Antibody Fv design against a Porphyromonas PqqD family protein

Target, a PqqD family protein from Porphyromonas: MIISNLMKLRDDIVIRKVGSEYITVVPSPQGVGYSSVVTLNESAAEVVKTFTGLEFSADLVATFLLNNYDVDTEKAHEDAVALVKLIESSGLISLENH

Starting Fv, numbered sequentially along each chain: VH: EVQLLESGGGLVQPGGSLRLSCAASGFISFLYQLSWVRQAPGKGLEWVSAIRPGRGLTYYADSVKGRFTISRDNSKNTLYLQMNSLRAEDTAVYYCVKFFIGLSSDSEDNQDSWGRGTTVTVSS VL: QSVLTQPPSVSEAPGQRVTIACSGSSSNIGSNGVSWYQQLPGKAPTLLIYYNNKRPSGVSDRFSGSKSGTSASLAISGLQSEDEADYYCAAWGKNRRYVVFGGGTKVTVL

This is the structural model for those sequences.
């Protein structure tokens, strides 16, 4: 399988709605509490829910946004790139396939 | 490969109504848009309508807007086209199509597929 | 509704090569991948080429596609009688809301 620019999202992400925002966390390595927290808006939270435990890329995220939010192609790509960058920096990437 | 099978075509008078169905044989991922494409006798292909997965955004060709309604029943894995106020120029074979909407050129899943079509004849 | 421009017909002797041009605009071919469909007489269209030049499994390597700017081309080498069909190019329109088809090209094997 040749996978270009694909990453894998963790399969243990927990998402909770707090007001108009979504809090995303992952379990602590010690099994008590959570080790990562990131706050997402509704569309970003839906992306994380959709791709939890799956391989993804900026292109796949942009396609999801186009299909669900009726945005233009350039905006979908810009938002996808920004979200992938946030996901990478927030500890939500699975290391199983590295 | 997902198979698509249309039904519901027939002969109808101008001004009449008809409902087309398209049964899918399996799961269609969010990377595909379900569409109706028609072909009038001896003519080319014309995109008619589409529905997106997820929130179900719908799009229509100007020639059918206001008269046709696309919908989907996910529990039956079936796409529908409700056609009202039919005209002679709506006479065509209607195809159910899944089109890959993704941006990646590297996807092994980028396989459009077409149903066999169902014939609609609008005639006095 | 926009239509991609194709020649209405092309013909050539068996064993030869034909090409089919497809012309569009910046909002369709210029921004999106091009697909080609083969429609045999009395049959539904089937996917022949996707994303400009890729072949689905089972499609002969006698078929090839290319894209440059707002134009695309399908080539059929080693032309055979079973290649007689209508061929359509297609591309996504603006924001991939709809698909734009070419008018179709009838290929005749002399």
């Amino acid at each position: 399988m040749i996978i270009s620019n694909l990453m894998k999202l963790r399969d243990d992400i927990v998402i909770r709605k707090v007001g108009s925002e979504y809090i995303t966390v992952v379990p602590s390595p010690q099994g008590v509490g959570y080790s990562s927290v990131v706050t997402l808006n509704e569309s970003a939270a839906e992306v994380v829910k959709t791709f939890t435990g799956l391989e993804f890329s900026a292109d796949l995220v942009a396609t999801f946004l186009l299909n669900n939010y009726d945005v233009d192609t350039e905006k979908a790509h810009e938002d996808a790139v920004a979200l992938v960058k946030l996901i990478e920096s927030s500890g939500l990437i699975s290391l199983e396939n590295h | 490969e997902v198979q698509l099978l249309e039904s519901g075509g027939g002969l109808v008078q101008p001004g009449g109504s008809l409902r087309l169905s398209c049964a899918a044989s399996g799961f269609i991922s969010f990377l595909y848009q379900l569409s109706w494409v028609r072909q009038a006798p001896g003519k080319g292909l014309e995109w008619v309508s589409a529905i997106r997965p997820g929130r179900g955004l719908t799009y229509y060709a100007d020639s059918v807007k206001g008269r046709f309604t696309i919908s989907r029943d996910n529990s039956k894995n079936t796409l529908y086209l409700q056609m009202n106020s039919l005209r002679a120029e709506d006479t065509a074979v209607y195809y159910c199509v899944k089109f890959f909407i993704g941006l990646s050129s590297d996807s092994e899943d980028n396989q459009d597929s077409w149903g066999r079509g169902t014939t609609v004849t609008v005639s006095s | 509704q926009s239509v991609l421009t194709q020649p209405p017909s092309v013909s050539e002797a068996p064993g030869q090569r034909v090409t089919i041009a497809c012309s569009g605009s910046s909002s369709n071919i210029g921004s999106n991948g091009v697909s080609w469909y083969q429609q045999l007489p009395g049959k539904a269209p089937t996917l022949l080429i996707y994303y400009n030049n890729k072949r689905p499994s089972g499609v002969s390597d006698r078929f090839s596609g290319s894209k440059s700017g707002t134009s695309a081309s399908l080539a059929i080498s080693g032309l055979q009688s079973e290649d007689e069909a209508d061929y359509y190019c297609a591309a996504w329109g603006k924001n991939r809301r709809y698909v734009v088809f070419g008018g179709g090209t009838k290929v005749t094997v002399l």

All structures and outcomes described here are model-based predictions, and none has been tested experimentally.

The first mutant was heavy Phe30Pro/Tyr59Phe. Phe30, in CDR-H1, lay against target Phe51, Thr63 and Phe64, and its backbone hydrogen-bonded to Asn67. Tyr59, in CDR-H2, hydrogen-bonded to target Asp70. The pair was disfavored by the calculation and gave no reliable pose. Proline removes an aromatic ring and constrains the backbone, while phenylalanine lacks tyrosine's hydroxyl, so either edit could have been responsible.

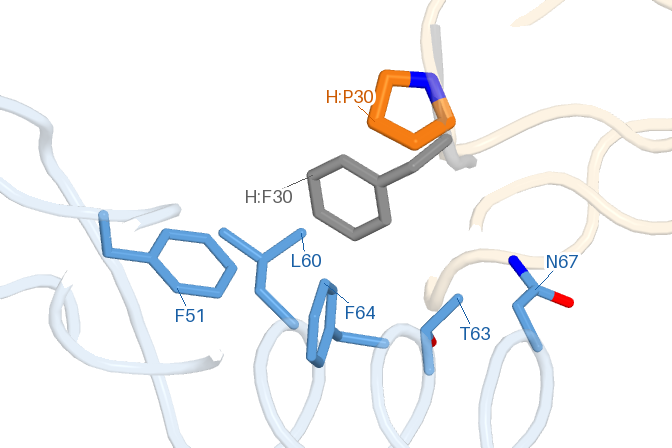
Heavy Phe30Pro overlaid on the parent's pose near target Phe51, Thr63, Phe64 and Asn67, with the old side chain gray, the new one orange and target residues blue. Each close-up shows one of several predicted models, with close polar atoms joined by dashes; a bond that most other predictions lack is treated as absent in the text.

Light Arg97Trp replaced a CDR-L3 arginine that formed a salt bridge with Asp70, in a target loop. It was predicted to be damaging, and the complex could not be modelled with confidence. Tryptophan is bulky and uncharged, probably a poor partner for a carboxylate.

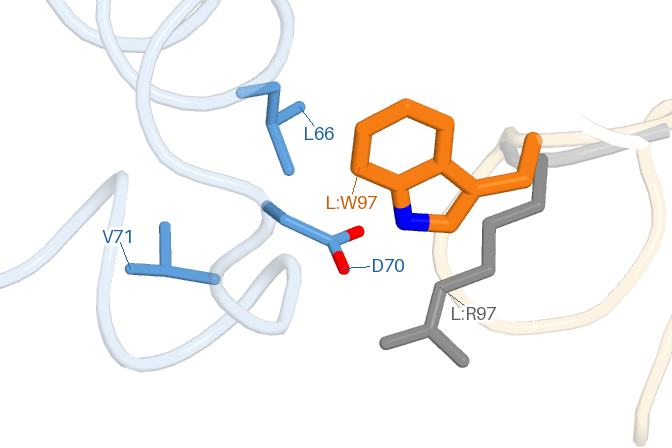
Light Arg97Trp overlaid on the parent's pose beside target Leu66, Asp70 and Val71.

Heavy Leu31Met changed a CDR-H1 residue resting on Leu60 and Thr63 of a target helix. The calculation found it neutral, and the parent was retained. Methionine touched the same residues, suggesting that one nonpolar side chain had simply stood in for another of similar size.

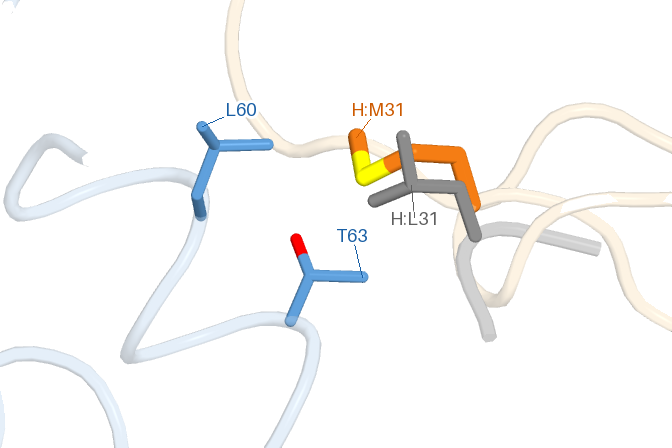
Heavy Leu31Met with target Leu60 and Thr63.

Heavy Leu57Lys altered a CDR-H2 leucine that leaned on target Tyr69 and Asp70. This mutant was strongly favored by the calculation and became the parent. The lysine made no lasting target contact, but the pose shifted. Heavy Leu31 now reached target Phe51 and Phe64, while heavy Phe30 moved onto Leu54, giving up Phe51, Thr63 and its backbone hydrogen bond to Asn67. The gain may have come from this reseating, with a positive charge perhaps suiting the acidic surroundings better than leucine.

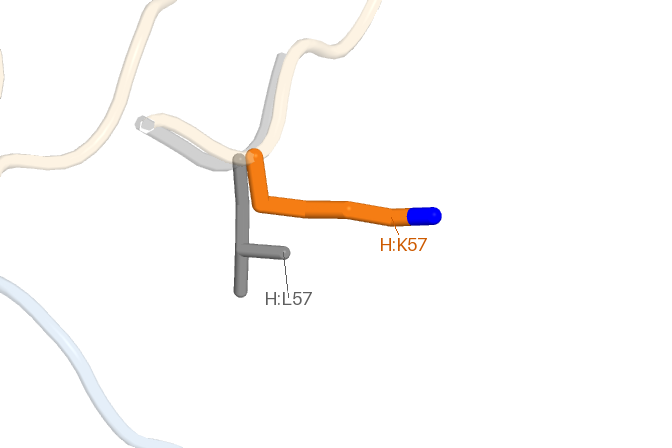
Heavy Leu57Lys, with the earlier binder overlaid on the mutant's pose and no target residue near enough to draw.

In the shifted pose, heavy Arg52 of CDR-H2 lay against target Asn68 and formed a salt bridge with Asp70. Heavy Arg52His was predicted to be severely damaging. No dependable pose emerged. Histidine is shorter and mostly uncharged at neutral pH, so it probably could not replace the ion pair.

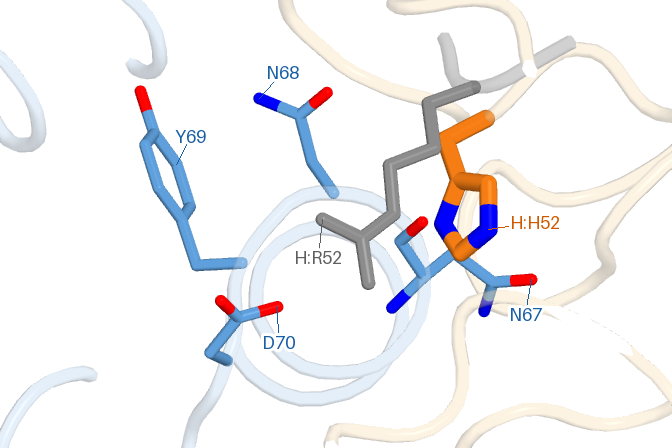
Heavy Arg52His overlaid on the parent's pose near target Asn67, Asn68, Tyr69 and Asp70.

Heavy Leu31Ile changed the leucine that now sat on target Phe51 and Phe64. The edit was predicted to be advantageous and was carried forward. Isoleucine kept both phenylalanines and added target Thr63. Since the two side chains are isomers, the benefit likely came from shape, with branching nearer the backbone fitting this nonpolar patch more closely.

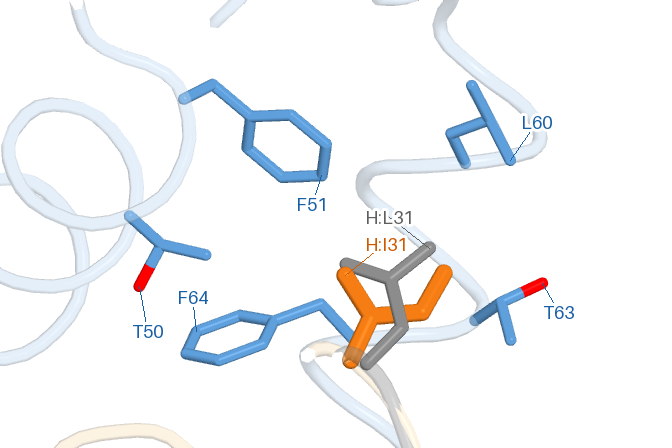
Heavy Leu31Ile among target Thr50, Phe51, Leu60, Thr63 and Phe64.

Heavy Pro53Leu/Asn110Tyr combined edits in CDR-H2 and CDR-H3. Pro53 nestled against target Phe64, Asn67 and Asn68, whereas Asn110 only grazed Thr63. The calculation strongly disfavored the mutant and could not place it reliably. Losing a compact, rigid proline in the middle of the interface was a plausible cause, although the added bulk of tyrosine could not be excluded.

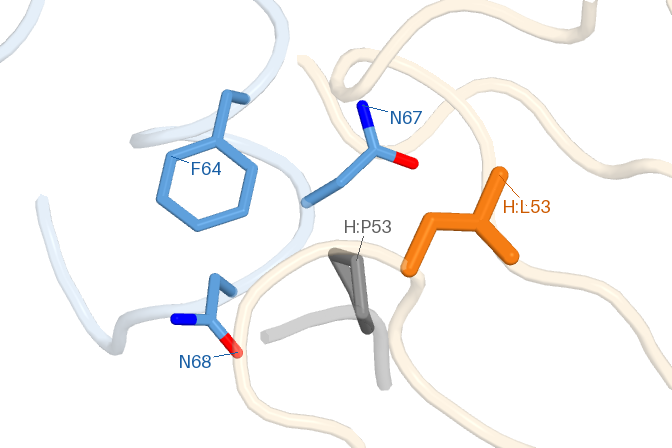
Heavy Pro53Leu overlaid on the parent's pose with target Phe64, Asn67 and Asn68.

Heavy Ile31Val shortened the side chain contacting target Phe51, Thr63 and Phe64. It was predicted to be tolerated, with no clear gain, so isoleucine stayed. Valine held both phenylalanines and exchanged Thr63 for Leu60, while heavy Phe30 regained target Phe51. The patch apparently accommodated a smaller residue with the same branching, perhaps helped by its neighbor.

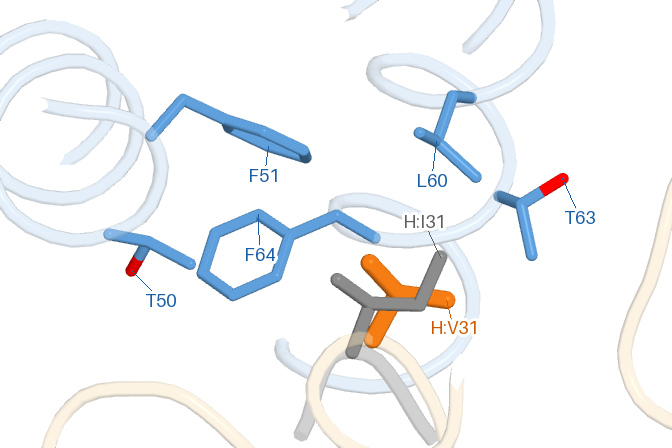
Heavy Ile31Val among target Thr50, Phe51, Leu60, Thr63 and Phe64.

Heavy Gln33Glu/Arg52Ser changed Gln33 of CDR-H1, whose backbone hydrogen-bonded to target Asn67, along with the arginine contacting Asn68 and Asp70. A large penalty was predicted. Neither new residue held a steady contact, and the pose moved. Heavy Tyr32 left target Thr63, heavy Pro53 left Asn68, and heavy Arg55 lost its salt bridge to Glu42. Removing a positive charge while adding a negative one probably suited this acidic surface poorly, though the two effects were not separated.

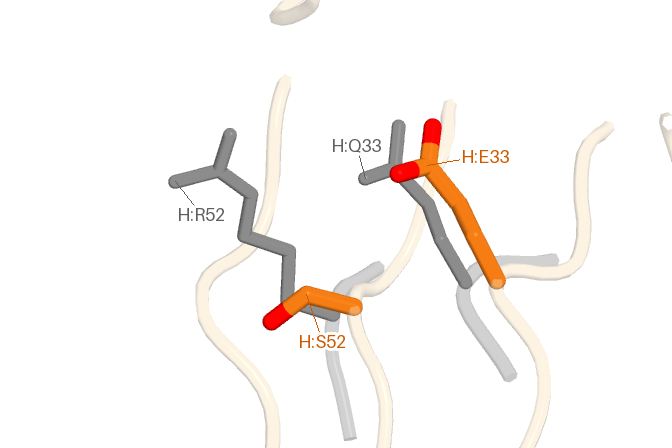
Heavy Gln33Glu/Arg52Ser, with the parent overlaid on the mutant's pose and no target residue near enough to draw.

Heavy Tyr32Gly removed a CDR-H1 ring that lay across target Thr63 and Asn67. This was strongly disfavored by the calculation. Glycine only brushed Asn67, and the hydrogen bonds from heavy Gln33 to target Asn67 and from light Arg96 to the Leu66 backbone disappeared, as did light Asn95's contact with Asp70. New contacts from heavy Arg52 to target Asn68 and heavy Phe100 to Thr63 did not compensate. The ring likely both covered the helix and steadied the surrounding loops.

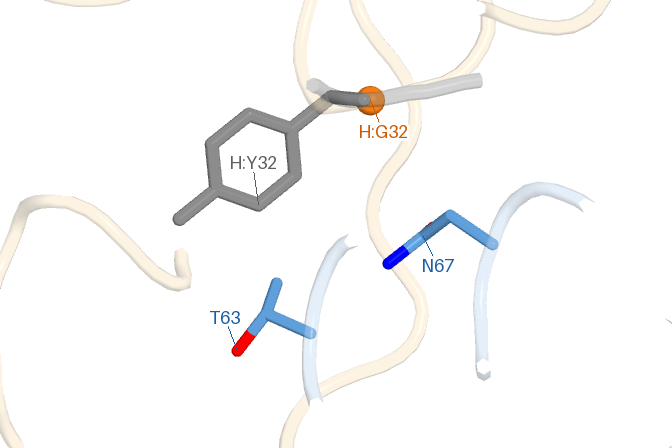
Heavy Tyr32Gly with target Thr63 and Asn67.

Heavy Arg52Gln put a long, neutral polar residue in place of the arginine touching target Asn68 and Asp70. The edit was predicted to be highly damaging. Glutamine still lay against Asn68, but Asp70 lost its salt bridges to both this position and light Arg97, although heavy Phe30 picked up target Phe51. Contact with Asn68 alone was apparently insufficient, pointing to a need for arginine's charge and reach.

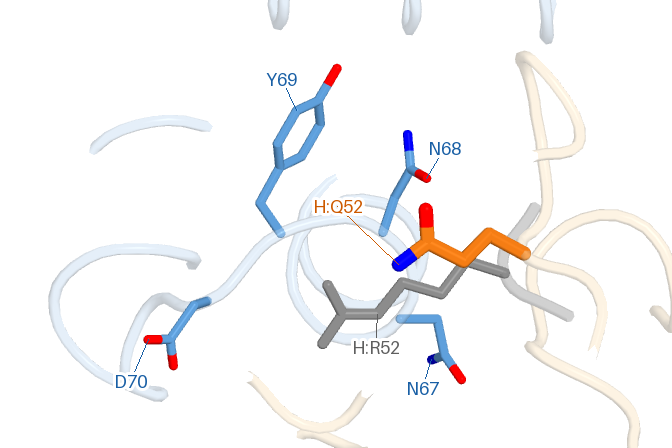
Heavy Arg52Gln near target Asn67, Asn68, Tyr69 and Asp70.

The next mutant paired heavy Ile101Trp with light Arg97Tyr. Ile101, in CDR-H3, touched target Leu66 and Asn67, and Arg97 was paired with Asp70. The calculation strongly disfavored the combination. Tryptophan kept both contacts and added a hydrogen bond to Asn67, but tyrosine found no steady partner. Heavy Arg52 and light Asn95 also let go of target Asp70, and light Arg96 traded its hydrogen bond to the Leu66 backbone for a salt bridge with Asp70. Heavy Ile31 gained target Leu60. Disruption around Asp70 was a likely cause, consistent with light Arg97Trp, but the larger heavy-chain residue may have contributed.

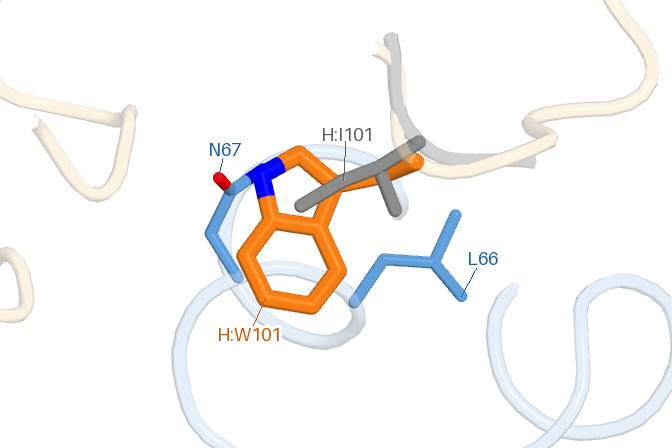
Heavy Ile101Trp with target Leu66 and Asn67.

Heavy Tyr32Phe took only the hydroxyl from the residue covering target Thr63 and Asn67. The calculation showed no real change, and tyrosine was kept. Phenylalanine stayed on Thr63 but no longer contacted Asn67. Taken with the glycine mutant, this suggested that the ring mattered much more than the hydroxyl.

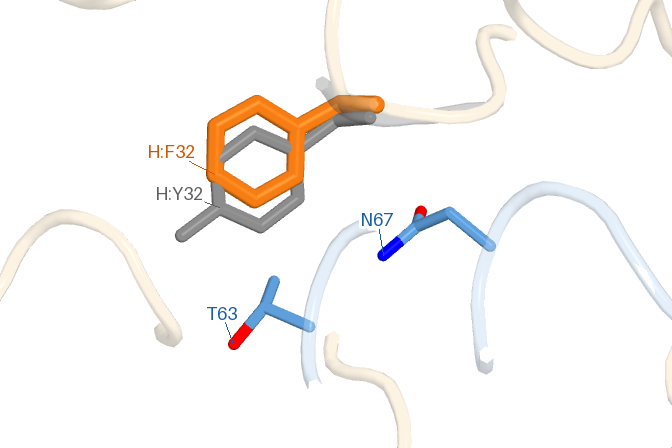
Heavy Tyr32Phe with target Thr63 and Asn67.

Heavy Arg52Ser was then combined with light Asn95Tyr. The arginine contacted target Asn68 and Asp70, and Asn95, in CDR-L3, rested against Asp70. This pair was predicted to be damaging. Serine touched and hydrogen-bonded to Asn68, and tyrosine remained against Asp70, but the salt bridge from heavy position 52 was gone. That loss fitted the other substitutions of Arg52, while the tyrosine's own effect remained unknown.

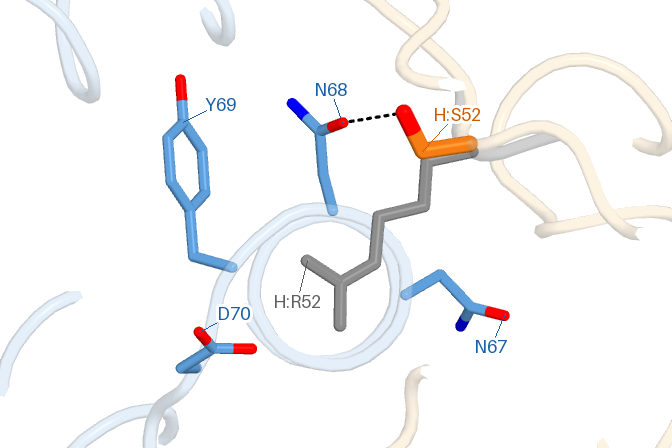
Heavy Arg52Ser near target Asn67, Asn68, Tyr69 and Asp70.

Heavy Arg55Lys/Leu103His changed residues at opposite edges of the site. Arg55, in CDR-H2, formed a salt bridge with target Glu42 and a backbone hydrogen bond to Glu46, while Leu103, in CDR-H3, scarcely reached Thr73. The mutant was favored by the calculation and became the parent. Lysine preserved the salt bridge and lay along Glu46 without the hydrogen bond, and histidine made fuller contact with Thr73. A better fit at either edge could have explained the gain, since neither edit was tried alone.

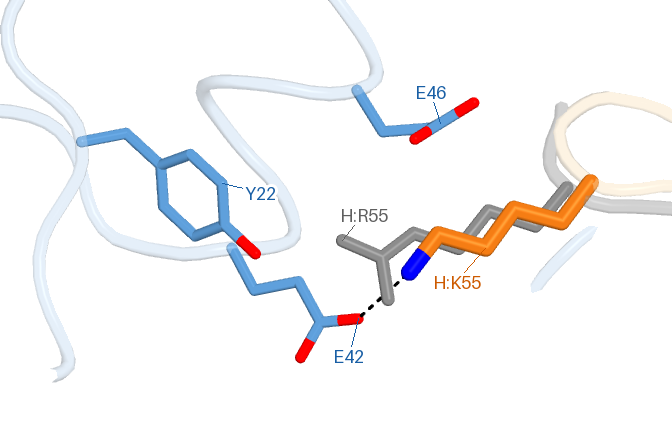
Heavy Arg55Lys with target Tyr22, Glu42 and Glu46.

Heavy Gly54Val/Glu108Lys altered a CDR-H2 glycine in slight contact with target Glu46 and Phe64, and a CDR-H3 glutamate with no steady partner. The calculation disfavored it. Lysine likewise made no lasting contact. Valine pressed against target Glu46, Phe64 and Asn68, and both it and heavy Ile31 gained backbone hydrogen bonds to Asn68. However, heavy Pro53 came off target Phe64 and Asn67, and heavy Ile28 off Leu60. The valine may have gained its contacts by displacing better-placed residues.

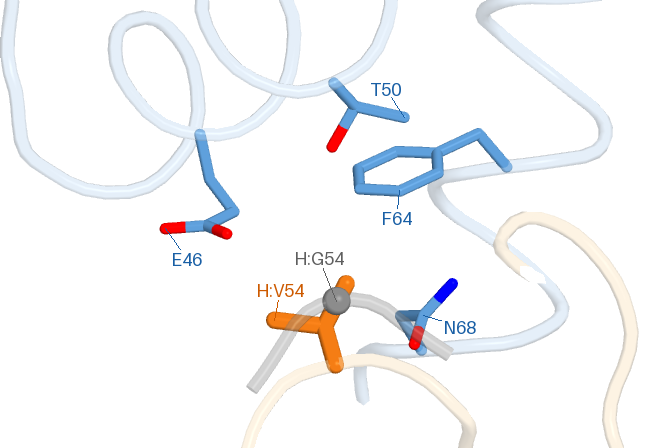
Heavy Gly54Val among target Glu46, Thr50, Phe64 and Asn68.

Heavy Ile31Glu put a carboxylate where isoleucine met target Phe51, Thr63 and Phe64. The predicted damage was large, and no trustworthy pose was found. Burying a charge against aromatic rings is costly, which probably explained why this position accepted several nonpolar residues but not glutamate.

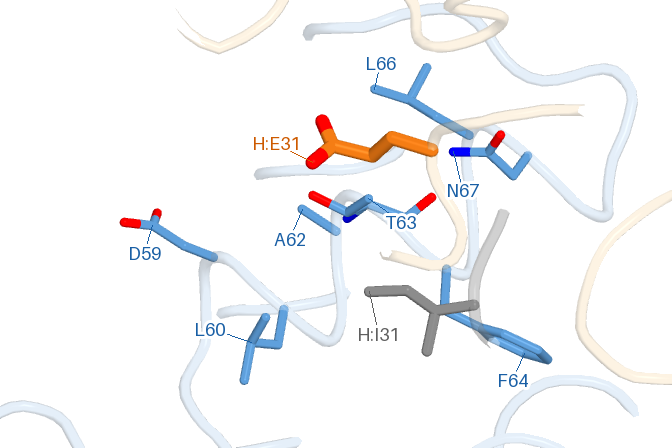
Heavy Ile31Glu overlaid on the parent's pose near target Asp59, Leu60, Thr63, Phe64 and Asn67.

Heavy Glu108Lys was also tried alone, reversing the charge of a residue with no steady target contact. It was predicted to be neutral and was not adopted. The lysine found no partner either, so extra positive charge seemed of little use here. The result also pointed to Gly54Val as the harmful edit in the earlier pair.

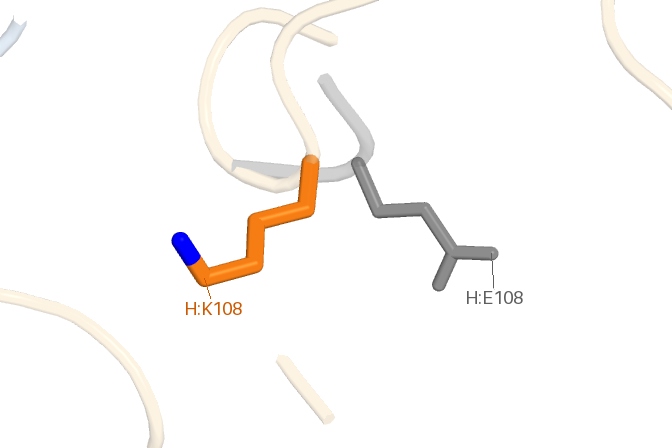
Heavy Glu108Lys, with no target residue near enough to draw.

The best design carried heavy Leu31Ile/Arg55Lys/Leu57Lys/Leu103His and an unchanged light chain. It was strongly favored over the starting Fv by the calculation, and its interface was modelled with confidence.

Final sequence: VH: EVQLLESGGGLVQPGGSLRLSCAASGFISFIYQLSWVRQAPGKGLEWVSAIRPGKGKTYYADSVKGRFTISRDNSKNTLYLQMNSLRAEDTAVYYCVKFFIGHSSDSEDNQDSWGRGTTVTVSS VL: QSVLTQPPSVSEAPGQRVTIACSGSSSNIGSNGVSWYQQLPGKAPTLLIYYNNKRPSGVSDRFSGSKSGTSASLAISGLQSEDEADYYCAAWGKNRRYVVFGGGTKVTVL

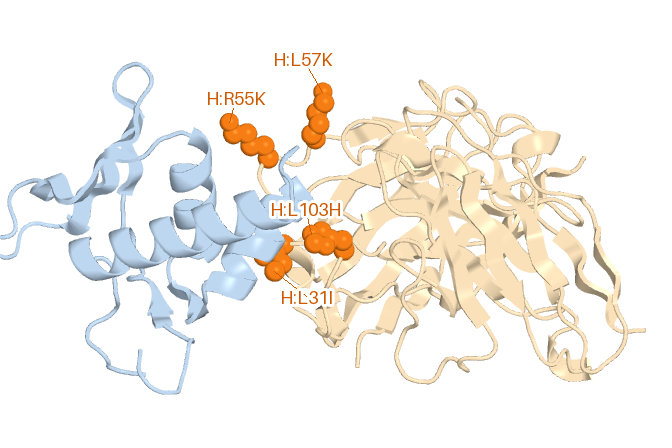
The final complex, with the target pale blue, the binder pale orange and the side chains that differ from the start as orange spheres.

Overall, the predictions favored nonpolar cover for the target's helical patch and positive charge for its acidic edges. Target Phe51, Thr63 and Phe64 were best served by a branched nonpolar residue at heavy 31, either isoleucine or valine, flanked by heavy Ile28 on target Leu60 and heavy Phe30 on Thr50 and Leu54. An aromatic ring at heavy 32 covered target Thr63, while heavy Gln33, Pro53 and Ile101 surrounded Asn67. Target Asp70 was best paired with arginines at heavy 52 and light 97, with light Arg96 hydrogen-bonding to the nearby target backbone. Lysine was preferred to leucine at heavy 57, despite making no steady contact. Heavy Lys55 at target Glu42 and heavy His103 at Thr73 were favored as a pair.

The predictions argued against replacing either arginine at target Asp70, placing an acidic residue at heavy 31, removing the ring at heavy 32 and crowding heavy Gly54. Mutants that replaced heavy Phe30 or Pro53 also fared poorly, though each carried a second edit. New contacts offered little when established ones were lost in exchange.